# Side-chain swaps in an antibody Fv against GidA

The starting design is an antibody Fv set against the bacterial tRNA modification enzyme GidA, possibly a single domain of it. All structures and binding effects here are model predictions, not experimental findings.

Target: MVENQIKYEGYIKRQLEEIEKYRRNEDTALPSDMDYDSIKALSSEVIQKLSDHRPETIGQASRLQGVTPASISILLVYLKTYKR

Starting design: VH: QVQLLESGGKLVKPGGSLRLSCAASGFTFSDYDMIWIRQAPGKGLEWISYIDDDGYSTIYADSLMGRFTISRDNAKNSLYLQMNSLRTEDTAVYYCARLEPIILDSGIIIYIIDHWGQGTLVTVSS VL: DIVMTQSPLSLPVTPGEPASISCRSSQSLVLPDGINVLEWYLQKPGQSPQLLIYLASKRASGVPDRFSGSGSGTDFTLKISRVEAEDAGVYYCMQNLETPRTFGGGTKVEIK

Structure prediction before any mutation:
């Protein structure tokens, strides 16, 4: 238990930093034509929620039931790749 | 074409200060986390500092003892390193570098260094 | 900080022959999904470093298939199946698990 916590300490710190970042990005726009099905890292539940609700911003997406902070981090990275 | 070009390296006396710049072009600078890495003459590579894409989060190597400050100006596509209280062991070529995110199938996000600048030489000597 | 140790420090190689470089980390570089976050860089004479291998075994764009990375946990290897003259330079491994990122001391590959 303690050994596993030490083993992944760097990874956990990185994940916490990414979660905090979505708070600063609440107003970041989500394209209305976003293909959430193409984002393989998202669960089927999250894909369905985002596709059904079509939130306009990261903040709106973060308030949907079942959309986790980890899902928001994935969206933020995907948006940068999508624009490229 | 992605380009990173450092400038500002020169000869400085111990205790002095120097500001390095890194000019970015060929990509949307504000989308990328950035780092500084240095290489003492004839030596290996040392990570120095990190700044995230909006400039809010910064991290420094403990060996710098609070003497350096990383910053960015996204409107100018520029990354900076302010170096104070310079010491002879700070003599090195300084590189800026870009971090490219990779989303793993597990949802874990990894950042790799995909582009390095050409480097600028800082010499700290009496 | 994670300490990265490379061997050998210097590796003279005859063109056409294989080369093997070792990198060891003071801590495991394995993520929960089994991915090892270890990168290899080549710094050719007079140039800045360039990415060769990421995630221990994946070749970066444009890197010839004579380069291969392997290993897991704390022990990693970069192999060049048939060394060519343009492969001369200093090879660095880097752990990408935690900040600060840390590099090995380098292995200088020289063509005889």
């Amino acid at each position: 238990m303690v050994e596993n916590q030490i083993k992944y300490e760097g990874y956990i710190k990185r994940q916490l930093e990414e979660i905090e970042k979505y708070r600063r990005n609440e107003d970041t726009a989500l394209p209305s034509d976003m293909d959430y099905d193409s984002i393989k890292a998202l669960s089927s539940e999250v894909i369905q929620k985002l596709s059904d609700h079509r939130p306009e911003t990261i903040g709106q997406a973060s308030r949907l039931q079942g959309v986790t902070p980890a899902s928001i981090s994935i969206l933020l990275v995907y948006l940068k790749t999508y624009k490229r | 074409q992605v380009q990173l070009l450092e400038s500002g390296g020169k000869l400085v006396k111990p205790g002095g200060s120097l500001r390095l710049s890194c000019a970015a072009s060929g990509f949307t600078f504000s989308d990328y986390d950035m780092i500084w890495i240095r290489q003492a003459p004839g030596k290996g590579l040392e990570w120095i500092s990190y700044i995230d894409d909006d400039g809010y989060s910064t991290i420094y190597a403990d060996s710098l003892m609070g003497r350096f400050t990383i910053s960015r100006d996204n409107a100018k596509n520029s990354l900076y390193l302010q170096m104070n209280s310079l010491r002879t062991e700070d003599t090195a070529v300084y590189y800026c570098a870009r971090l490219e995110p990779i989303i793993l199938d597990s949802g874990i996000i990894i950042y790799i260094i995909d582009h390095w600048g050409q480097g600028t030489l800082v010499t700290v000597s009496s | 900080d994670i300490v990265m140790t490379q061997s050998p420090l210097s590796l003279p190689v005859t063109p056409g022959e294989p080369a093997s470089i070792s990198c060891r980390s003071s801590q495991s570089l394995v993520l929960p999904d089994g991915i090892n976050v270890l990168e290899w860089y080549l710094q050719k004479p007079g140039q800045s470093p360039q990415l060769l291998i990421y995630l221990a075994s994946k070749r970066a764009s444009g890197v010839p298939d004579r380069f291969s990375g392997s290993g897991s946990g704390t022990d990693f290897t970069l192999k060049i199946s048939r060394v060519e003259a343009e492969d001369a330079g200093v090879y660095y491994c880097m752990q990408n698990l935690e900040t600060p990122r840390t590099f090995g001391g380098g292995t200088k590959v020289e063509i005889k």

Binder residues are labelled heavy or light and numbered sequentially along each chain; all others belong to the target. Heavy CDR-H3 lies against a helical patch spanning Ser73, Ile74, Val77 and Tyr78. Acidic heavy-chain residues pair with Lys21, Arg24, Lys80 and Arg84, while the light chain sits near Tyr8, Tyr11 and Arg14. Each step is compared with the baseline, the best design so far.

## Step 1: Glutamate in place of heavy Asp31

Heavy Asp31 packs against Lys80 and shares a backbone hydrogen bond with it. The swap weakens predicted binding. Glutamate only grazes Lys80, Lys83 and Arg84, so keeping the charge apparently does not make up for the extra length.

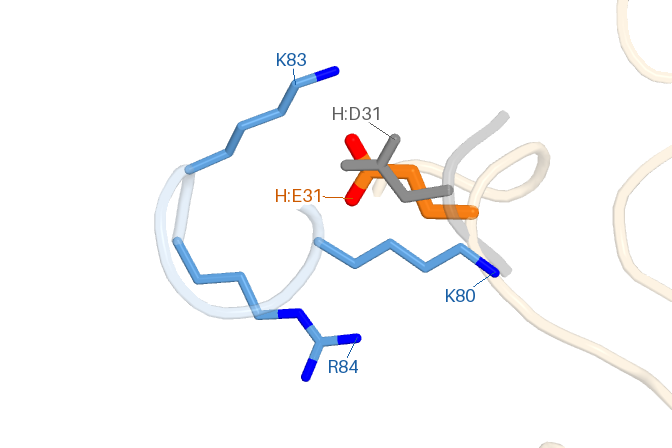
Glutamate in place of heavy Asp31 near Lys80, Lys83 and Arg84, with the old side chain gray, the new one orange and target residues blue. In every panel, a dashed line is a polar contact in that particular model; the text follows the consensus of the predictions, so the two can differ.

## Step 2: Lysine in place of heavy Pro101, valine in place of light Leu97

Heavy Pro101 rests on Val77; light Leu97 brushes Gly10, Tyr11 and Arg14. Once both swaps are made, the predicted interaction is severely undermined. No reliable pose emerges. Lysine may suit the nonpolar Val77 poorly, but the swaps cannot be separated.

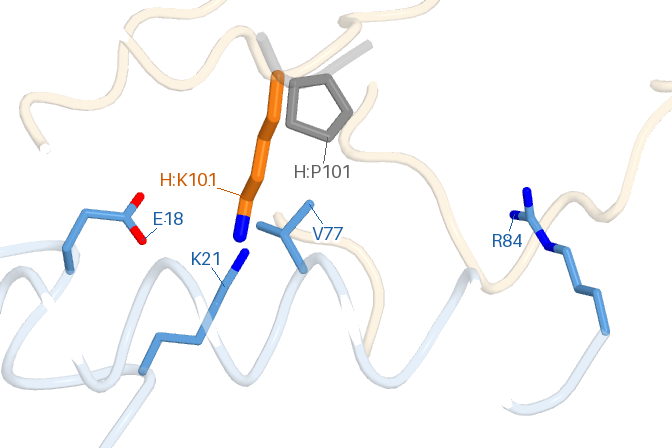
Lysine in place of heavy Pro101, with Glu18, Lys21, Val77 and Arg84.

## Step 3: Glycine in place of heavy Ile109, leucine in place of light Val30

Heavy Ile109 covers Ser73, Ile74 and Val77, while light Val30 skims Tyr8. With these swaps, predicted affinity falls sharply. The binder's placement becomes uncertain. Removing a hydrophobic side chain from the helix is the likelier cause, though it is not tested alone.

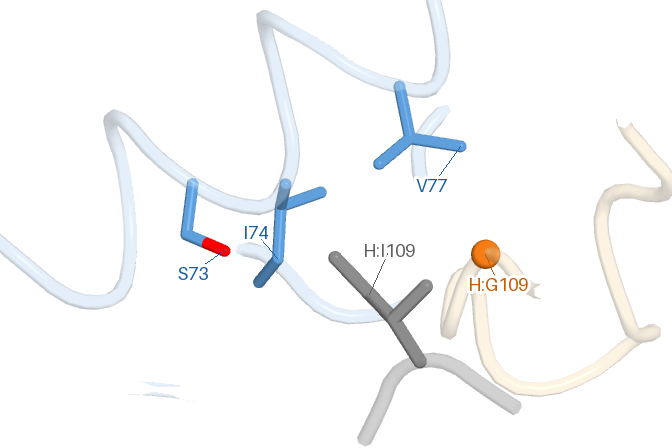
Glycine in place of heavy Ile109, with Ser73, Ile74 and Val77.

## Step 4: Tryptophan in place of heavy Asp31, leucine in place of heavy Ile109

The original residues contact Lys80 and the Ser73, Ile74 and Val77 patch, respectively. The predicted consequence is weakened binding. Without a dependable pose, either tryptophan's bulk or leucine's different branching could be responsible.

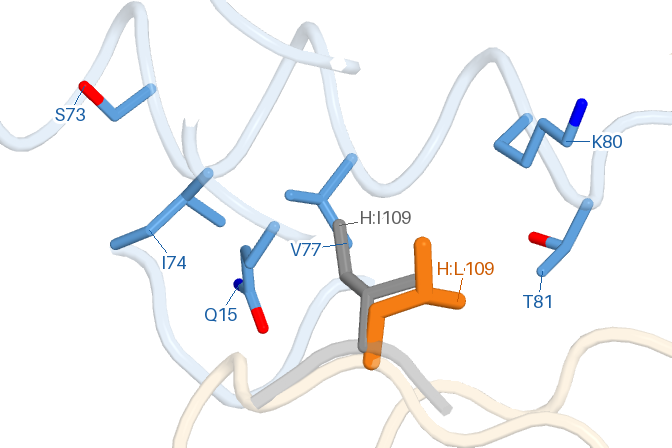
Leucine in place of heavy Ile109, with nearby residues including Ser73, Ile74 and Val77.

## Step 5: Aspartate in place of heavy Tyr32

Heavy Tyr32 packs against Arg84 and hydrogen-bonds to it. The swap reduces predicted binding. Aspartate forms a salt bridge with Arg84, but an ion pair with this terminal residue seemingly cannot replace the ring's packing.

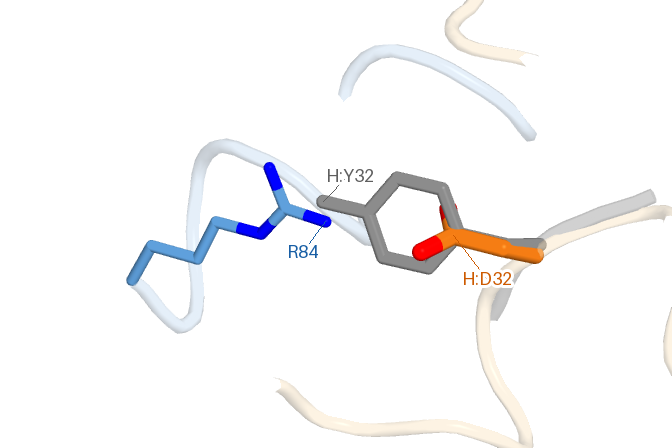
Aspartate in place of heavy Tyr32, with Arg84.

## Step 6: Valine in place of heavy Ile110, asparagine in place of light Ser28

Heavy Ile110 grazes Arg14, and light Ser28 has no persistent contact. Once these swaps are made, the modelled interaction is weaker. Neither position gains a contact, but heavy Tyr111 loses its hydrogen bond to Glu18, suggesting an indirect effect on the loop.

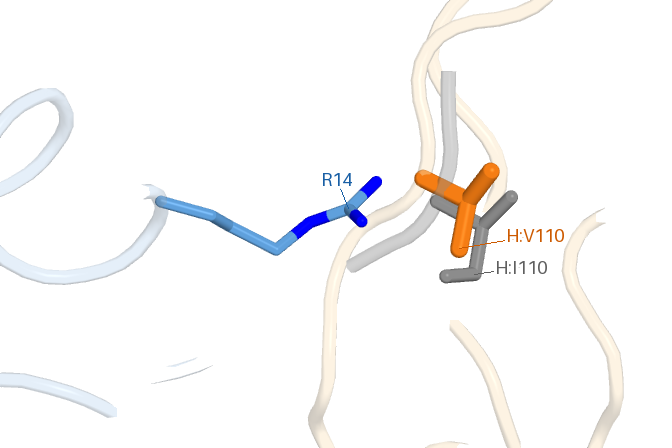
Valine in place of heavy Ile110, with Arg14.

## Step 7: Glutamate in place of heavy Tyr32, tryptophan in place of heavy Tyr56

These tyrosines lie against Arg84 and Arg24, respectively. With both replaced, predicted affinity falls. Glutamate pairs with Arg84, and tryptophan keeps the Arg24 packing. The trade of ring for acid echoes step 5, although tryptophan may contribute.

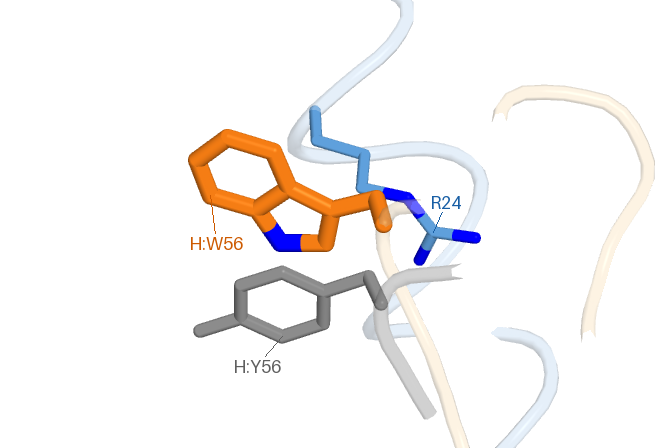
Tryptophan in place of heavy Tyr56, with Arg24.

## Step 8: Proline in place of heavy Tyr56

Heavy Tyr56 leans on Arg24. The swap's computed consequence is weaker binding. Proline still touches Arg24, but heavy Tyr111 leaves Glu18 and light Glu98 leaves Gly10. The smaller, rigid residue may shift how the Fv sits.

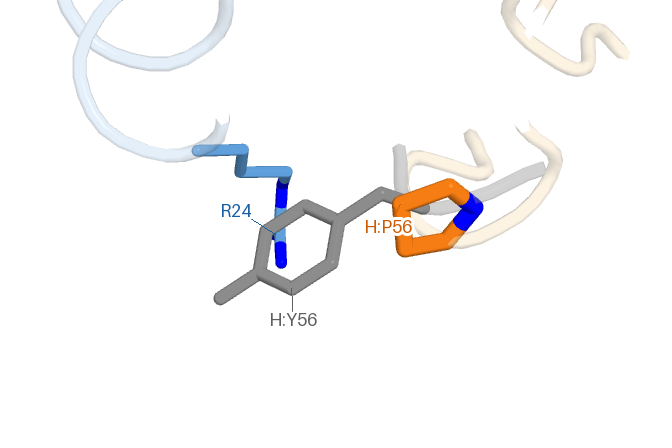
Proline in place of heavy Tyr56 near Arg24, with the old binder laid onto the new pose.

## Step 9: Methionine in place of heavy Gly107

Heavy Gly107 makes only glancing contact with Ala41 and Ile74. The swap weakens predicted binding. Methionine packs against Ala70, Ser71 and Ile74, and heavy Asp52 gains a salt bridge to Lys21. However, heavy Glu100 loses Arg84 and heavy Tyr111 loses Glu18, so the added bulk probably displaces the loop.

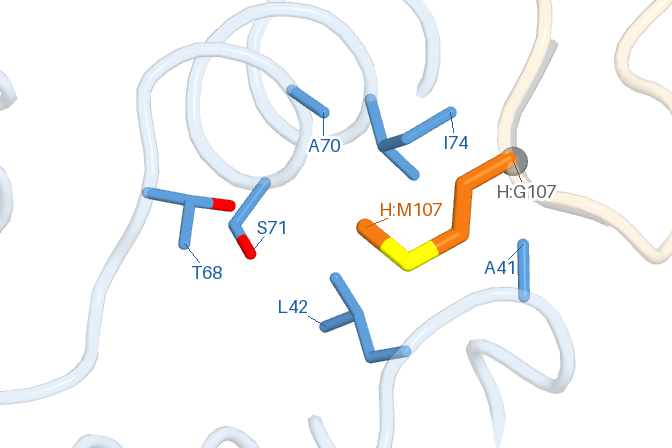
Methionine in place of heavy Gly107, with nearby residues including Ala70, Ser71 and Ile74.

## Step 10: Tyrosine in place of heavy Glu100, phenylalanine in place of heavy Ile108

Heavy Glu100 forms a salt bridge with Arg84, and heavy Ile108 touches Tyr11. Once both swaps are made, the predicted interaction is strengthened, and this design becomes the baseline.

Tyrosine packs on Thr81, while phenylalanine finds no lasting contact. Heavy Pro101 also reaches Thr81, and both it and heavy Ile103 gain backbone hydrogen bonds with Tyr82. Closer seating on this helix appears to outweigh the lost Arg84 bonds and light-chain contacts with Gly10 and Tyr11. Neither swap can be credited alone.

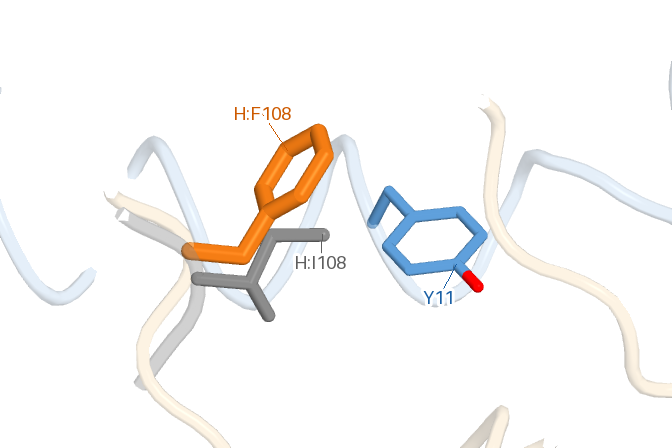
Phenylalanine in place of heavy Ile108, with Tyr11.

## Step 11: Lysine in place of heavy Leu104

Heavy Leu104 just brushes Ala41. With the swap, predicted affinity holds about steady, and the baseline stays. Lysine is equally peripheral, which probably explains the tolerance. Elsewhere, Lys21 trades its salt bridge with heavy Asp53 for packing with heavy Tyr111.

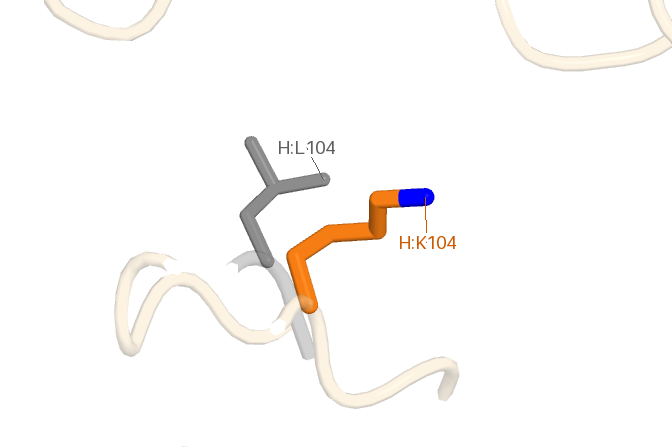
Lysine in place of heavy Leu104, with no target residue close enough to draw.

## Step 12: Leucine in place of heavy Ile109, phenylalanine in place of light Leu31

Heavy Ile109 spans Ser73, Ile74 and Val77; light Leu31 rests on Tyr11. The predicted consequence is much weaker binding. Phenylalanine keeps Tyr11 and adds Arg14, whereas leucine loses Ile74. Isoleucine's branching may fit the helix better, although the paired swap leaves this unproven.

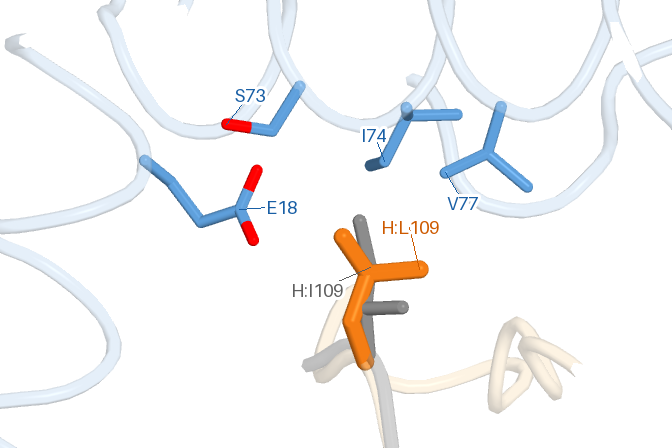
Leucine in place of heavy Ile109, with Glu18, Ser73, Ile74 and Val77.

## Step 13: Aspartate in place of light Ser28

Light Ser28 now grazes Lys7. The swap has little effect on predicted binding and is not kept. Aspartate makes no steady contact, so the position is probably too remote to exploit the lysine's charge.

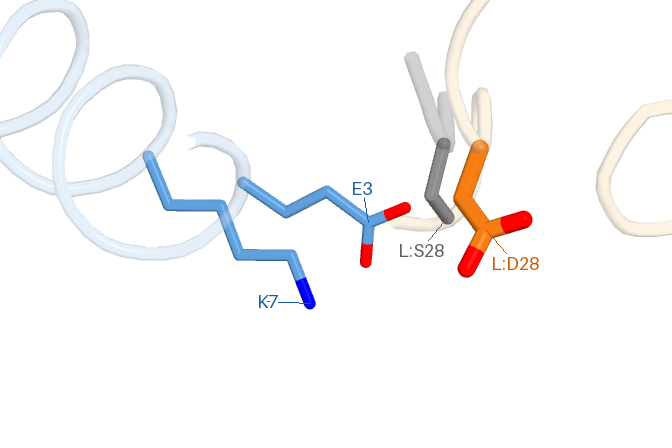
Aspartate in place of light Ser28, with Glu3 and Lys7.

## Step 14: Leucine in place of both heavy Asp31 and heavy Tyr111

Heavy Asp31 packs against Lys80, and heavy Tyr111 hydrogen-bonds to Glu18. Once both are replaced, the modelled interaction is severely undermined. No trustworthy pose remains. Each swap removes a polar group beside a charged target residue, and either could matter.

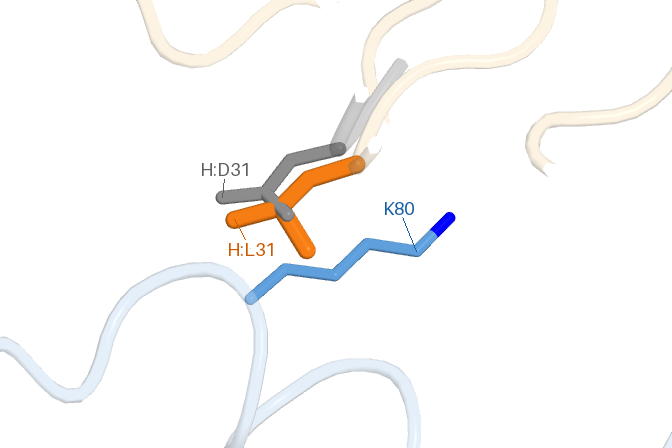
Leucine in place of heavy Asp31, with Lys80.

## Step 15: Valine in place of heavy Pro101

Heavy Pro101 contacts Val77 and Thr81 and shares a backbone hydrogen bond with Tyr82. With this single swap, predicted affinity drops steeply. The pose is unresolved. Since valine is similarly small and nonpolar, proline's restraint on the loop backbone is probably what counts.

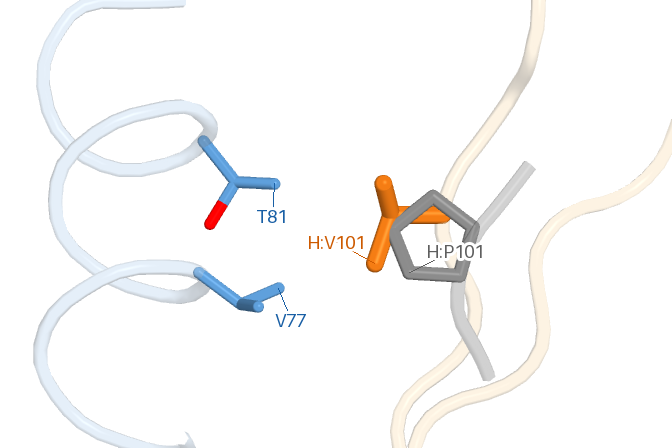
Valine in place of heavy Pro101, with Val77 and Thr81.

## Step 16: Glutamine in place of heavy Asp53, tyrosine in place of heavy Pro101

Heavy Asp53 forms salt bridges with Lys21 and Lys80; heavy Pro101 engages Val77, Thr81 and Tyr82. The computed consequence is greatly weakened binding. The binder has no convincing placement. Losing proline could suffice, as in step 15, so the cost of neutralizing the aspartate is unknown.

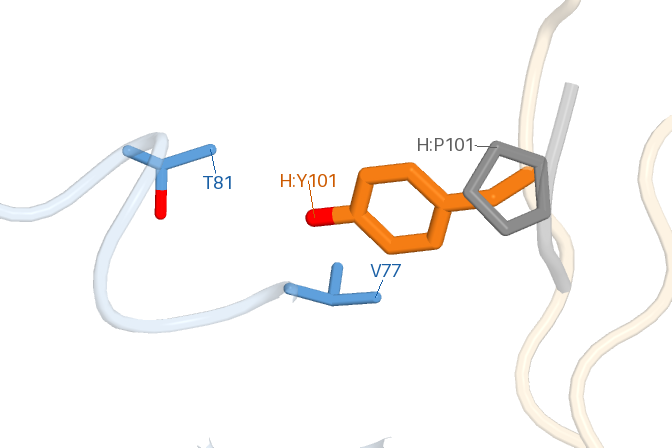
Tyrosine in place of heavy Pro101, with Val77 and Thr81.

## Step 17: Glutamate in place of heavy Asp54, tyrosine in place of light Leu31

Heavy Asp54 pairs with Arg24, and light Leu31 touches Tyr11. These swaps leave predicted binding about the same, and the baseline stands. Both contacts survive, and glutamate adds a hydrogen bond to Asn25. Apparent tolerance of a ring at light position 31 points further toward heavy Leu109 as the problem in step 12.

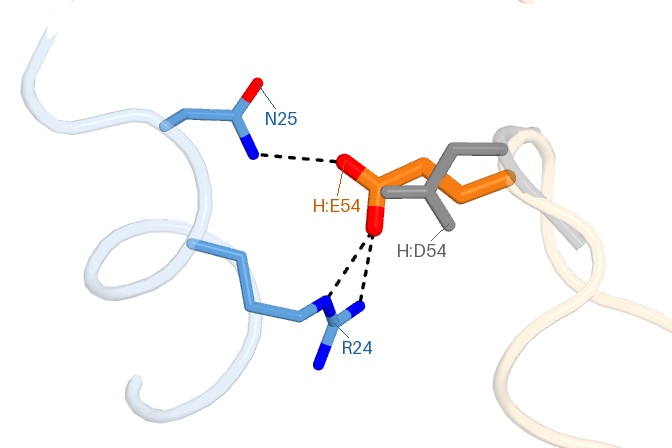
Glutamate in place of heavy Asp54, with Arg24 and Asn25.

## Step 18: Valine in place of heavy Ile103

Heavy Ile103 packs against Ile74, Val77 and Tyr82, with a backbone hydrogen bond to Tyr82. Once the swap is made, the predicted interaction is strengthened, and valine is kept. It preserves those contacts and adds Tyr78. Heavy Tyr100 now packs on Tyr82, and heavy Asp31 forms a salt bridge with Lys83. The shorter side chain plausibly lets the loop settle closer.

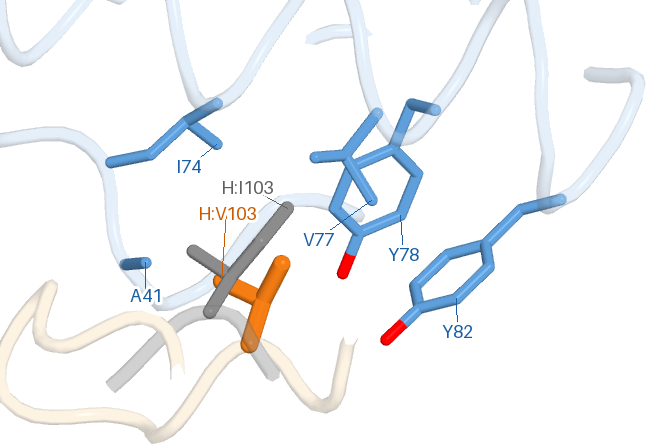
Valine in place of heavy Ile103, with Ala41, Ile74, Val77, Tyr78 and Tyr82.

## The resulting design and the target's preferences

The best design carries heavy Tyr100, Val103 and Phe108. It is predicted to bind far better than the start, with moderate confidence in the modelled interface.

Final design: VH: QVQLLESGGKLVKPGGSLRLSCAASGFTFSDYDMIWIRQAPGKGLEWISYIDDDGYSTIYADSLMGRFTISRDNAKNSLYLQMNSLRTEDTAVYYCARLYPIVLDSGFIIYIIDHWGQGTLVTVSS VL: DIVMTQSPLSLPVTPGEPASISCRSSQSLVLPDGINVLEWYLQKPGQSPQLLIYLASKRASGVPDRFSGSGSGTDFTLKISRVEAEDAGVYYCMQNLETPRTFGGGTKVEIK

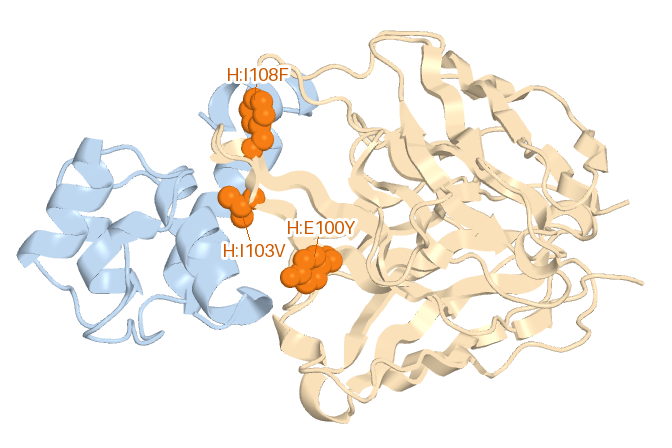
The final complex, with the target pale blue, the binder pale orange and side chains that differ from the start as orange spheres.

The predictions favor a heavy-chain interface centered on the helix from Ser73 to Tyr82. They favor proline at heavy 101, a small branched hydrophobe at heavy 103 and probably isoleucine at heavy 109. Heavy Tyr100 packs on Thr81 and Tyr82, though its benefit is not separated from that of heavy Phe108.

Around this core, the model favors short acids and aromatic rings. Heavy Asp31 faces Lys80 and Lys83, heavy Asp53 pairs with Lys21, and heavy Asp52 and Asp54 pair with Arg24, with glutamate apparently tolerated at heavy 54. Heavy Tyr32 packs on Thr81, and heavy Tyr56 on Glu20 and Arg24.

The predictions argue against replacing heavy Pro101, lengthening heavy Asp31, adding bulk at heavy Gly107, putting proline at heavy 56 or trading the heavy Tyr32 ring for an acid. Adding charge at peripheral positions, heavy 104 and light 28, brings no predicted gain.